The target is the bacterial mRNA interferase YafQ: MKYQLKITRSFKIDYKKLNKQETQDTDEIIKKLLDDSPLEEKNHDHELTGNYSGYRECHVHPDLLLVYKKDSDECVLVMTCYRISSHTNIFDIKKSQKK

The starting binder is a nanobody of 126 residues: EVQLVESGGGLVQPGGSLRLSCAASGFDFAYYNMYWVRQAPGKGLEWVATIKWIVGQRYYVDSVKGRFTISRDNAKKSLYLQMNSLRAEDTAVYYCARLKDDDYPYEPGAEGIAYRGQGTLVTVSS

Folding the sequences together gives this model.
């Protein structure tokens, strides 16, 4: 609602691998973030640091992480979803190949 | 081959309603954002509405908000535009459209449209 949704190719590939429950839970989190609604404490929403500075991460499940970024560009609020996958798939350099 | 086929246009009086349909084939419809655009006589393309494939977020140009509703049926690979309270200025050829890159975030410019159908003519006249 408040934000326009944008996704990356990597996110689309990740998302298509989700099972039905993972997809439903991911969609709920995305809707809350688009509405700029606060997430529950269990979702551990926070900023990333280091090589991922400027990105945010939250836990849809304990090992199902949404990596996203909110921008205010040209008077348009945009939320970009970058990844929706396990910690290892996102942050392991040898496995986390962006294409 | 990507194919988009619009239908449902016609002649209608001001205040009337029409429902446009778009049959899609040749691509994984459920995983692409879809768009309606229109071209009034003697004018360029104007973006009308967007429906995102993920979470179903919908966007409209201000002139049609509250009157038009975009929807999709992924099982039927179909896109729809319900048009209510039609006005003379809605007269145009309406096109179902898809961008080349499904990561394009908002309203497309004319340059961003990679695929569209032949269009369906909507004429609003008393």
């Amino acid at each position: 609602m408040k934000y326009q949704l944008k996704i990356t190719r990597s996110f689309k590939i990740d998302y298509k691998k989700l099972n039905k429950q993972e997809t439903q839970d991911t969609d709920e989190i995305i809707k809350k973030l688009l509405d700029d609604s606060p997430l529950e404490e269990k979702n551990h929403d926070h900023e990333l640091t280091g090589n991922y500075s400027g990105y945010r991460e939250c836990h849809v499940h304990p090992d199902l992480l949404l990596v996203y970024k909110k921008d205010s560009d040209e008077c348009v609020l945009v939320m970009t979803c970058y990844r929706i996958s396990s910690h290892t798939n996102i942050f392991d350099i040898k496995k986390s190949q962006k294409k | 081959e990507v194919q988009l086929v619009e239908s449902g246009g016609g002649l209608v009086q001001p205040g009337g309603s029409l429902r446009l349909s778009c049959a899609a084939s040749g691509f994984d419809f459920a995983y692409y954002n879809m768009y309606w655009v229109r071209q009034a006589p003697g004018k360029g393309l104007e973006w009308v509405a967007t429906i995102k494939w993920i979470v179903g977020q919908r966007y409209y140009v201000d002139s049609v908000k509250g009157r038009f509703t975009i929807s999709r049926d992924n099982a039927k690979k179909s896109l729809y535009l319900q048009m209510n309270s039609l006005r003379a200025e809605d007269t145009a050829v309406y096109y179902c459209a898809r961008l080349k890159d499904d990561d394009y975030p908002y309203e497309p410019g004319a340059e961003g449209i990679a695929y569209r159908g032949q269009g369906t003519l909507v004429t609003v006249s008393s």

The site spans the target's N-terminal strand and neighboring helices. From the binder's CDR2, Trp53, Ile54 and Val55 lie against a largely nonpolar patch that includes target Leu5, Ile7, Phe11, Tyr15 and Ile30. Binder Lys52 and Gln57 hydrogen-bond to the target's backbone, while binder Asp28 and Asp102 form salt bridges with target Lys16 and Lys12, respectively. Numbering is sequential along each chain and follows no antibody scheme. All structures and binding changes are computational predictions, not observations. Each design mutates the parent, meaning the best binder so far.

The first design changes Ile54 to Glu, replacing a side chain that rests on target Leu5, Phe11 and Tyr15. The predicted change in binding is a large decrease. No reliable pose emerges, probably because burying a carboxylate among nonpolar groups is costly.

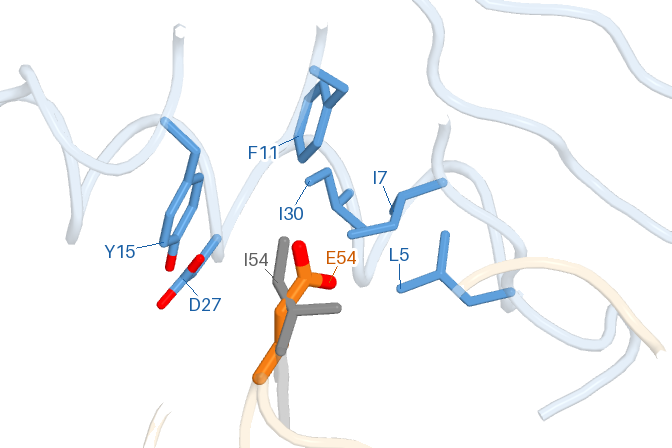
Ile54 to Glu, overlaid on the parent's pose near target Leu5, Phe11 and Tyr15, with the old side chain gray, the new one orange and target residues blue. Only one of the repeated predictions is pictured each time, with dashes for its possible hydrogen bonds; a bond that most other predictions lack is treated as absent in the text.

The next design pairs Tyr31 to Lys with Asp102 to Thr. Tyr31 has a backbone hydrogen bond with target Lys12 and touches target Lys16, while Asp102 pairs with the same Lys12. The modelled interaction weakens sharply, and the binder cannot be placed with confidence. Added positive charge near two lysines may be responsible, though the mutations cannot be judged separately.

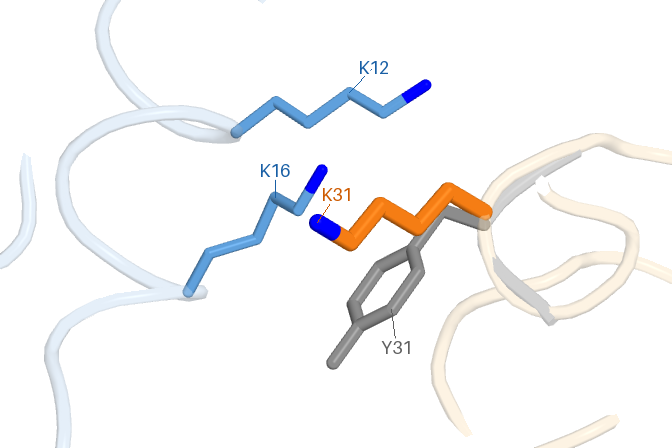
Tyr31 to Lys, overlaid on the parent's pose beside target Lys12 and Lys16.

Ile54 to Val, on the nonpolar patch, comes with Gly112 to Gln, at a position without stable target contact. The pair appears to improve predicted binding, and this design becomes the parent. Val54 meets target Leu5 and Ile7, while Gln112 stays unengaged. Binder Asp103 gains target Lys6, and binder Tyr106 leaves target Gln4. The smaller valine may fit more easily, but its effect is not isolated.

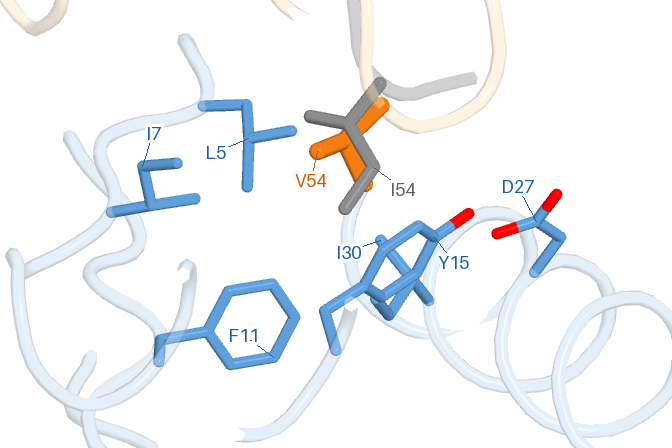
Ile54 to Val among target Leu5, Ile7, Phe11 and Tyr15.

Trp53 to Phe alters the ring lying against target Ile7, Lys12 and Tyr15. It is predicted to be an improvement and is carried forward. Phe53 keeps those partners, binder Tyr31 gains target Tyr15, and binder Val54 loses target Ile7. A single ring may cover this surface with less crowding.

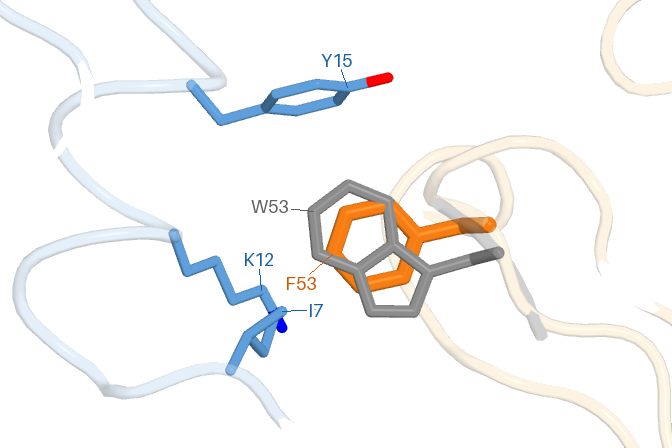
Trp53 to Phe beside target Ile7, Lys12 and Tyr15.

Val55 to Ala shortens a side chain that meets Asp27, Ile30 and Lys31 on a target helix. Computed affinity increases, making this the parent. Ala55 retains these contacts and adds a backbone hydrogen bond to target Asp27. Binder Val54 regains target Ile7, and binder Gln57 trades target Met1 for Leu34. A lone methyl group plausibly lets the loop settle closer to the helix.

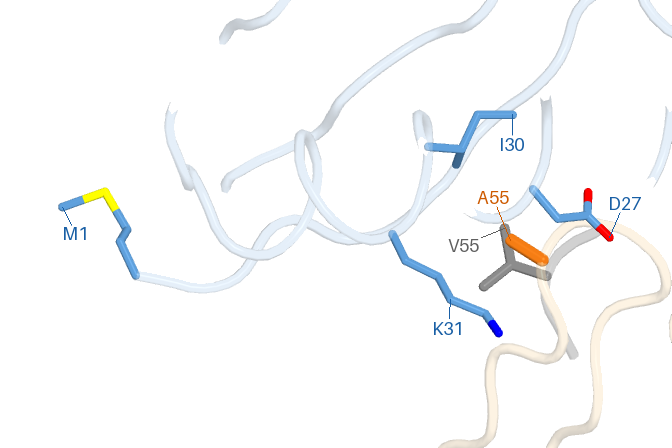
Val55 to Ala beside target Asp27, Ile30 and Lys31.

Gly109 to Thr adds a side chain at a CDR3 position with no lasting target contact. Essentially no change in binding is predicted, and the parent stays. Binder Tyr106 picks up target Gln4, but Thr109 finds no partner, which likely explains the result.

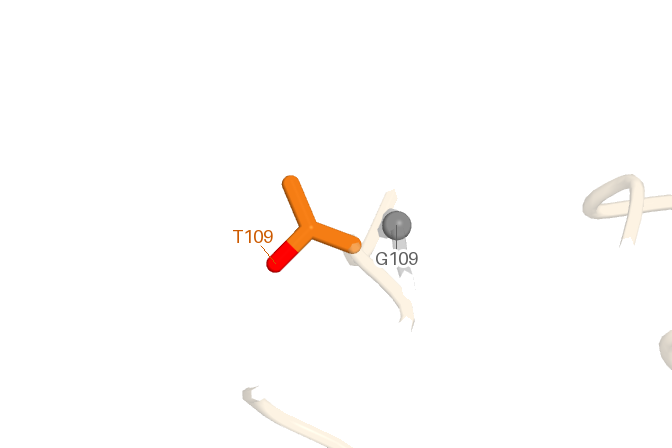
Gly109 to Thr, with no target residue near enough to draw.

Val54 to His is combined with Pro105 to Asp. The valine touches target Leu5, Ile7, Phe11 and Tyr15, and the proline touches target Lys6 and Val78. With both mutations, the predicted interaction weakens greatly and no dependable pose remains. A bulky polar ring may suit the nonpolar patch poorly, although Asp105 could also contribute.

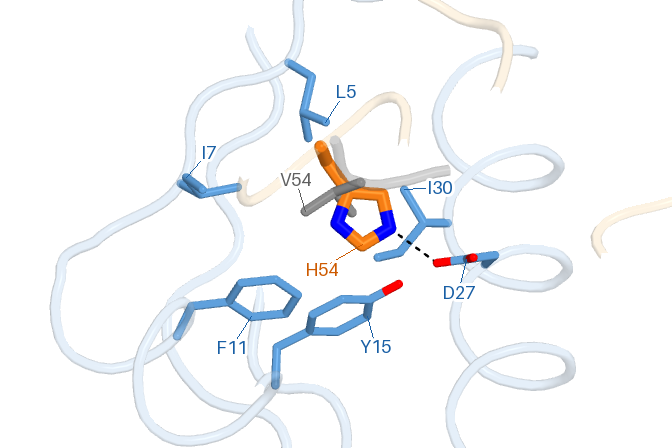
Val54 to His among target Leu5, Ile7, Phe11 and Tyr15.

Tyr31 to Phe removes the hydroxyl from a residue that lies on target Tyr15 and Lys16 and has a backbone hydrogen bond with Lys12. It appears to leave modelled binding unaffected and is not kept. All these contacts survive, suggesting that the hydroxyl is dispensable.

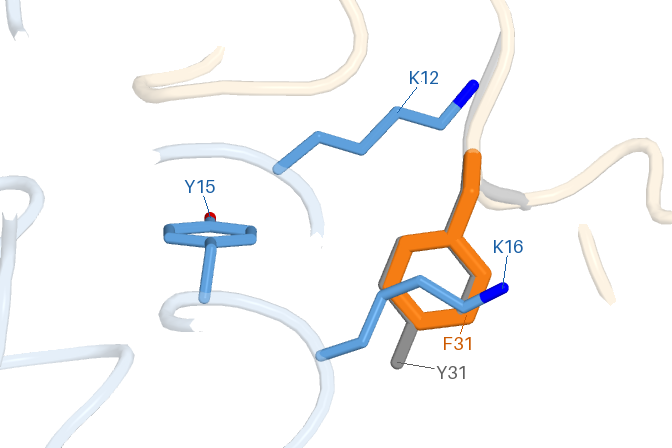
Tyr31 to Phe beside target Lys12, Tyr15 and Lys16.

Tyr106 to Lys replaces a residue that now hydrogen-bonds to target Asp73 and rests on target Val76. The prediction is a wash, so the parent stands. Lys106 only grazes target Gln4. Binder Asp102 loses its salt bridge and Tyr59 its contact with target Gln4. In possible compensation, binder Asp101 gains a backbone hydrogen bond with target Lys12, and binder Tyr104 reaches target Leu5 and Lys6.

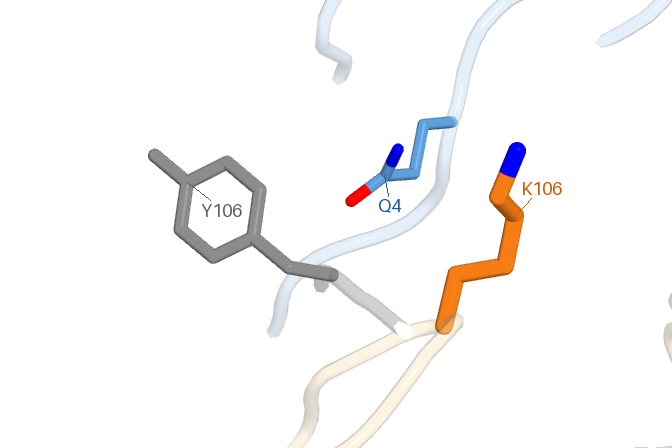
Tyr106 to Lys near target Gln4, with the parent overlaid on the new pose.

Tyr32 to Phe alters a CDR1 residue that just brushes target Lys12. Expected affinity is maintained, and the parent is unchanged. Phe32 is equally peripheral, so the hydroxyl probably contributes little.

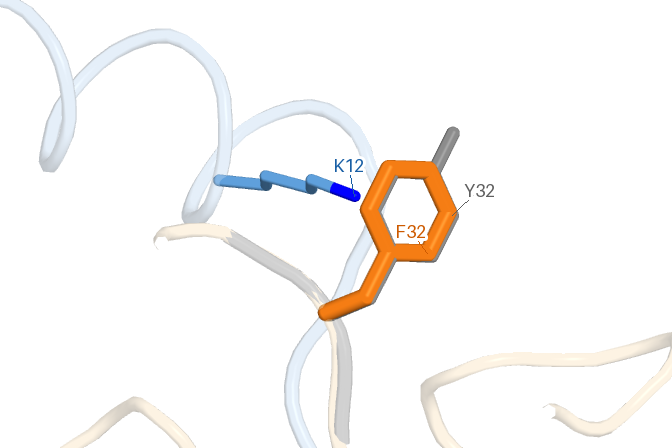
Tyr32 to Phe near target Lys12.

Ala55 to Thr puts a branched side chain where alanine meets target Asp27, Ile30 and Lys31. The computed change in binding is a decrease. Thr55 keeps those neighbors but loses the backbone hydrogen bond. Binder Val54 and Gln57 release target Ile7 and Leu34, respectively, and binder Asp102 loses its salt bridge. The extra bulk seems to displace the loop, at a cost that new contacts between binder Tyr104 and the target strand do not repay.

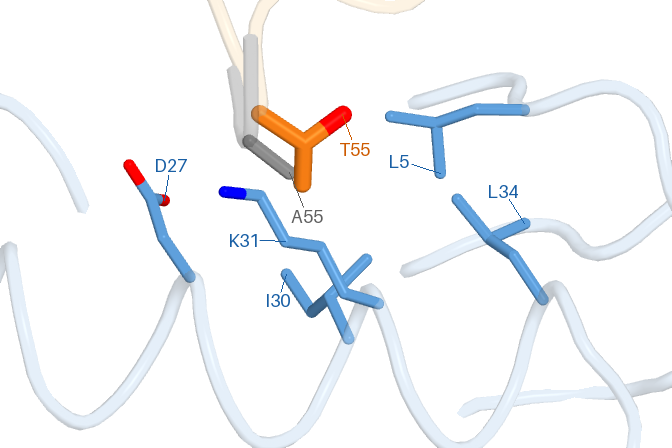
Ala55 to Thr beside target Asp27, Ile30, Lys31 and Leu34.

Tyr32 to His again changes the ring at the fringe of target Lys12. The modelled interaction persists about as before, and the mutation is set aside. Binder Gln57 gains target Met1, while His32 remains marginal, consistent with a tolerant position.

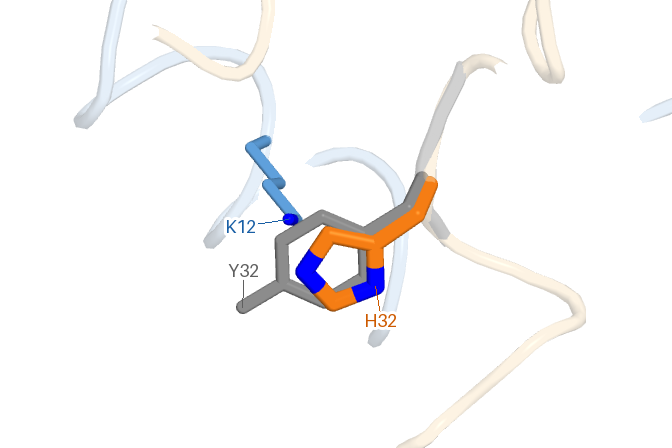
Tyr32 to His near target Lys12.

Ala55 to Leu lengthens the side chain facing target Asp27, Ile30 and Lys31. It appears to impair predicted binding severely. Leu55 loses the backbone hydrogen bond and target Ile30, binder Val54 loses target Ile7 and Phe11, and binder Gln57 loses target Leu34. Leucine probably wedges CDR2 away from the patch.

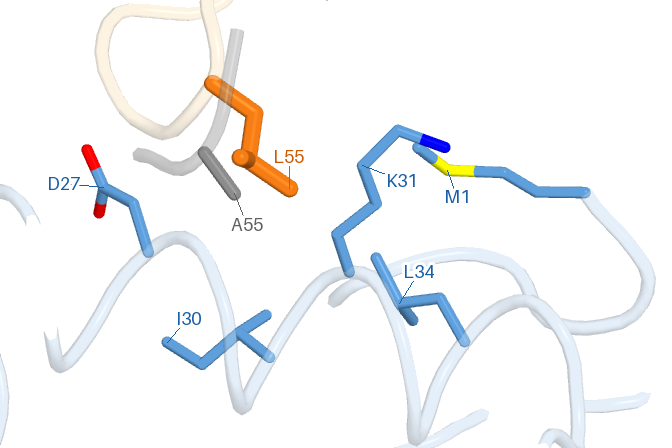
Ala55 to Leu beside target Asp27, Ile30, Lys31 and Leu34.

Pro105 to Tyr replaces the CDR3 residue lying on target Lys6 and Val78. It is predicted to be neutral and is not adopted. Tyr105 keeps target Val78 and exchanges the Lys6 contact for a hydrogen bond to target Asp73, perhaps an even trade. Binder Tyr106 also gains target Gln4.

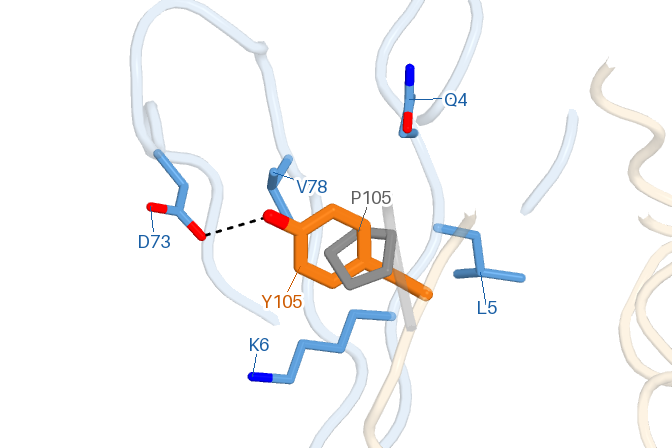
Pro105 to Tyr near target Lys6, Asp73 and Val78.

Gln57 to Ile changes a residue that touches target Leu34 in the parent. Predicted affinity rises, and this design becomes the parent. Ile57 contacts both target Met1 and Leu34, nonpolar partners that likely suit it better than they suit an amide. Binder Tyr59 gains a hydrogen bond to the backbone of target Tyr3, while binder Ala55 loses target Ile30.

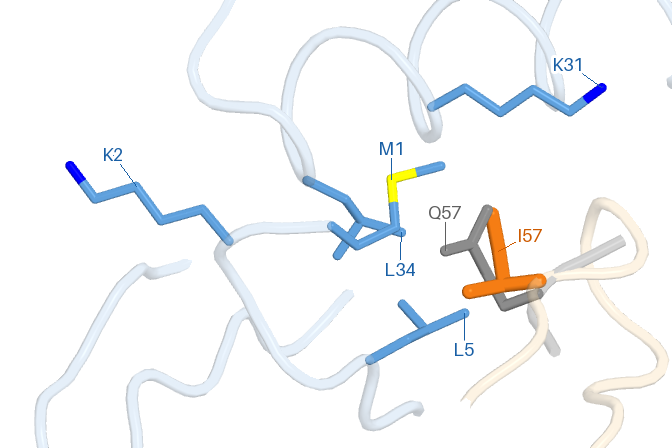
Gln57 to Ile near target Met1, Leu5 and Leu34.

Tyr106 to Phe removes the hydroxyl from a residue that hydrogen-bonds to target Asp73 and touches target Val76. No appreciable binding change is computed, so tyrosine stays. Phe106 lies against target Asp73, Glu74 and Val76, which may offset the missing bond. Binder Lys52 loses its packing against target Leu5.

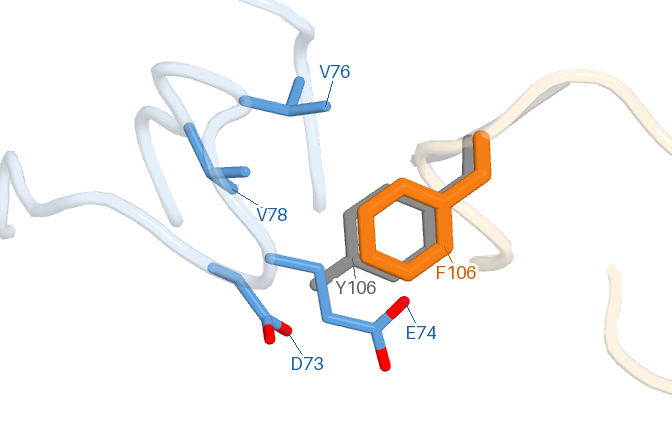
Tyr106 to Phe beside target Asp73, Glu74 and Val76.

Tyr32 to Ala accompanies Asp102 to Arg. The tyrosine skims target Lys12, and the aspartate forms a salt bridge with it. Once both mutations are introduced, the modelled interaction weakens greatly. The binder adopts a different pose, with Arg102 paired to target Asp25 and Ala32 unengaged. Charge reversal beside target Lys12 is a plausible cause, but it is not tested alone.

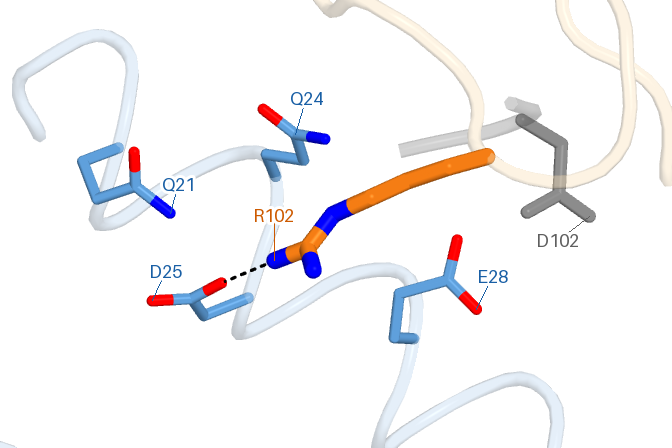
Asp102 to Arg near target Gln21, Gln24, Asp25 and Glu28, with the parent overlaid on the new pose.

Tyr31 to Trp enlarges the residue that engages target Lys12 and Lys16. It appears to have no real effect on predicted binding and is not retained. Trp31 keeps both contacts and adds target Tyr15. That gain may balance the loss of the binder's Asp28 salt bridge and Ala55 backbone hydrogen bond.

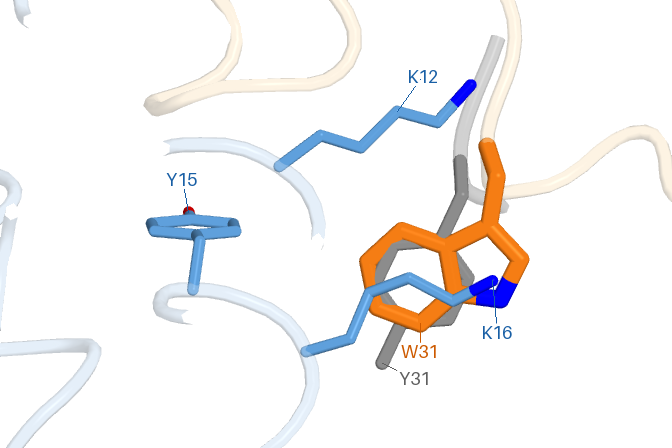
Tyr31 to Trp beside target Lys12, Tyr15 and Lys16.

Phe53 to Val substitutes a short side chain for the ring on target Ile7, Lys12 and Tyr15. It is a predicted setback. Val53 scarcely reaches target Tyr15, and the binder also loses the Asp28 salt bridge, the Tyr31 backbone hydrogen bond and Lys52 packing. Valine seems too small to span this surface and support the adjacent CDR1.

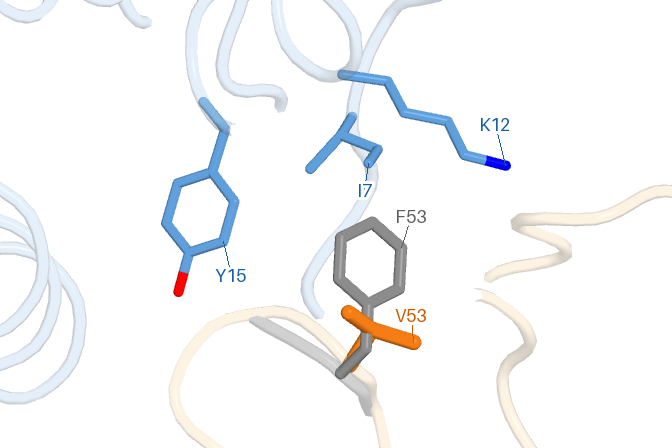
Phe53 to Val beside target Ile7, Lys12 and Tyr15.

The best design overall carries Trp53 to Phe, Ile54 to Val, Val55 to Ala, Gln57 to Ile and Gly112 to Gln. Its interface is modelled with confidence, and it is predicted to bind far better than the starting binder.

Its sequence is: EVQLVESGGGLVQPGGSLRLSCAASGFDFAYYNMYWVRQAPGKGLEWVATIKFVAGIRYYVDSVKGRFTISRDNAKKSLYLQMNSLRAEDTAVYYCARLKDDDYPYEPGAEQIAYRGQGTLVTVSS

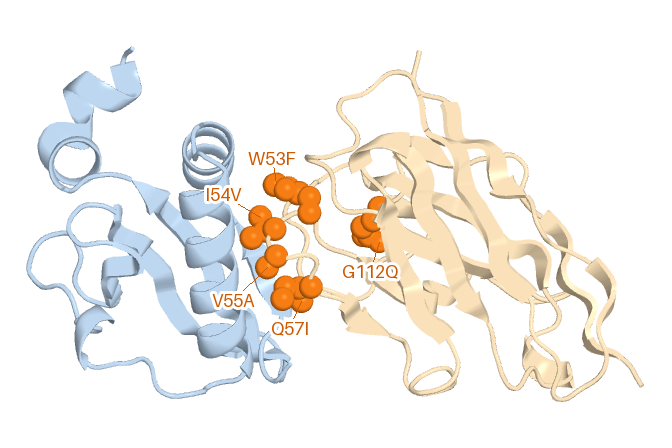
The final complex, with the target pale blue, the binder pale orange and side chains that differ from the start shown as orange spheres.

Against YafQ, the predictions favor a compact, nonpolar CDR2 as the core of the interface. Binder position 53 does best with an aromatic ring, phenylalanine ahead of tryptophan, and position 54 with an aliphatic side chain such as valine. Position 55 favors alanine against the target helix, and position 57 favors isoleucine beside target Met1 and Leu34.

Around this core, binder Lys52 and Tyr59 hydrogen-bond to the target's backbone, and position 31 accepts tyrosine, phenylalanine or tryptophan. Binder Asp28 and Asp102 complement target Lys16 and Lys12, although each salt bridge is lost in one design without a predicted penalty. Binder positions 32, 105, 106 and 109 tolerate the single mutations tried but gain nothing from them. The predictions disfavor bulk at 55, a short side chain at 53 and charge at 54. Less certainly, because the evidence comes from paired mutations, they also disfavor histidine at 54 and positive charge facing target Lys12 and Lys16.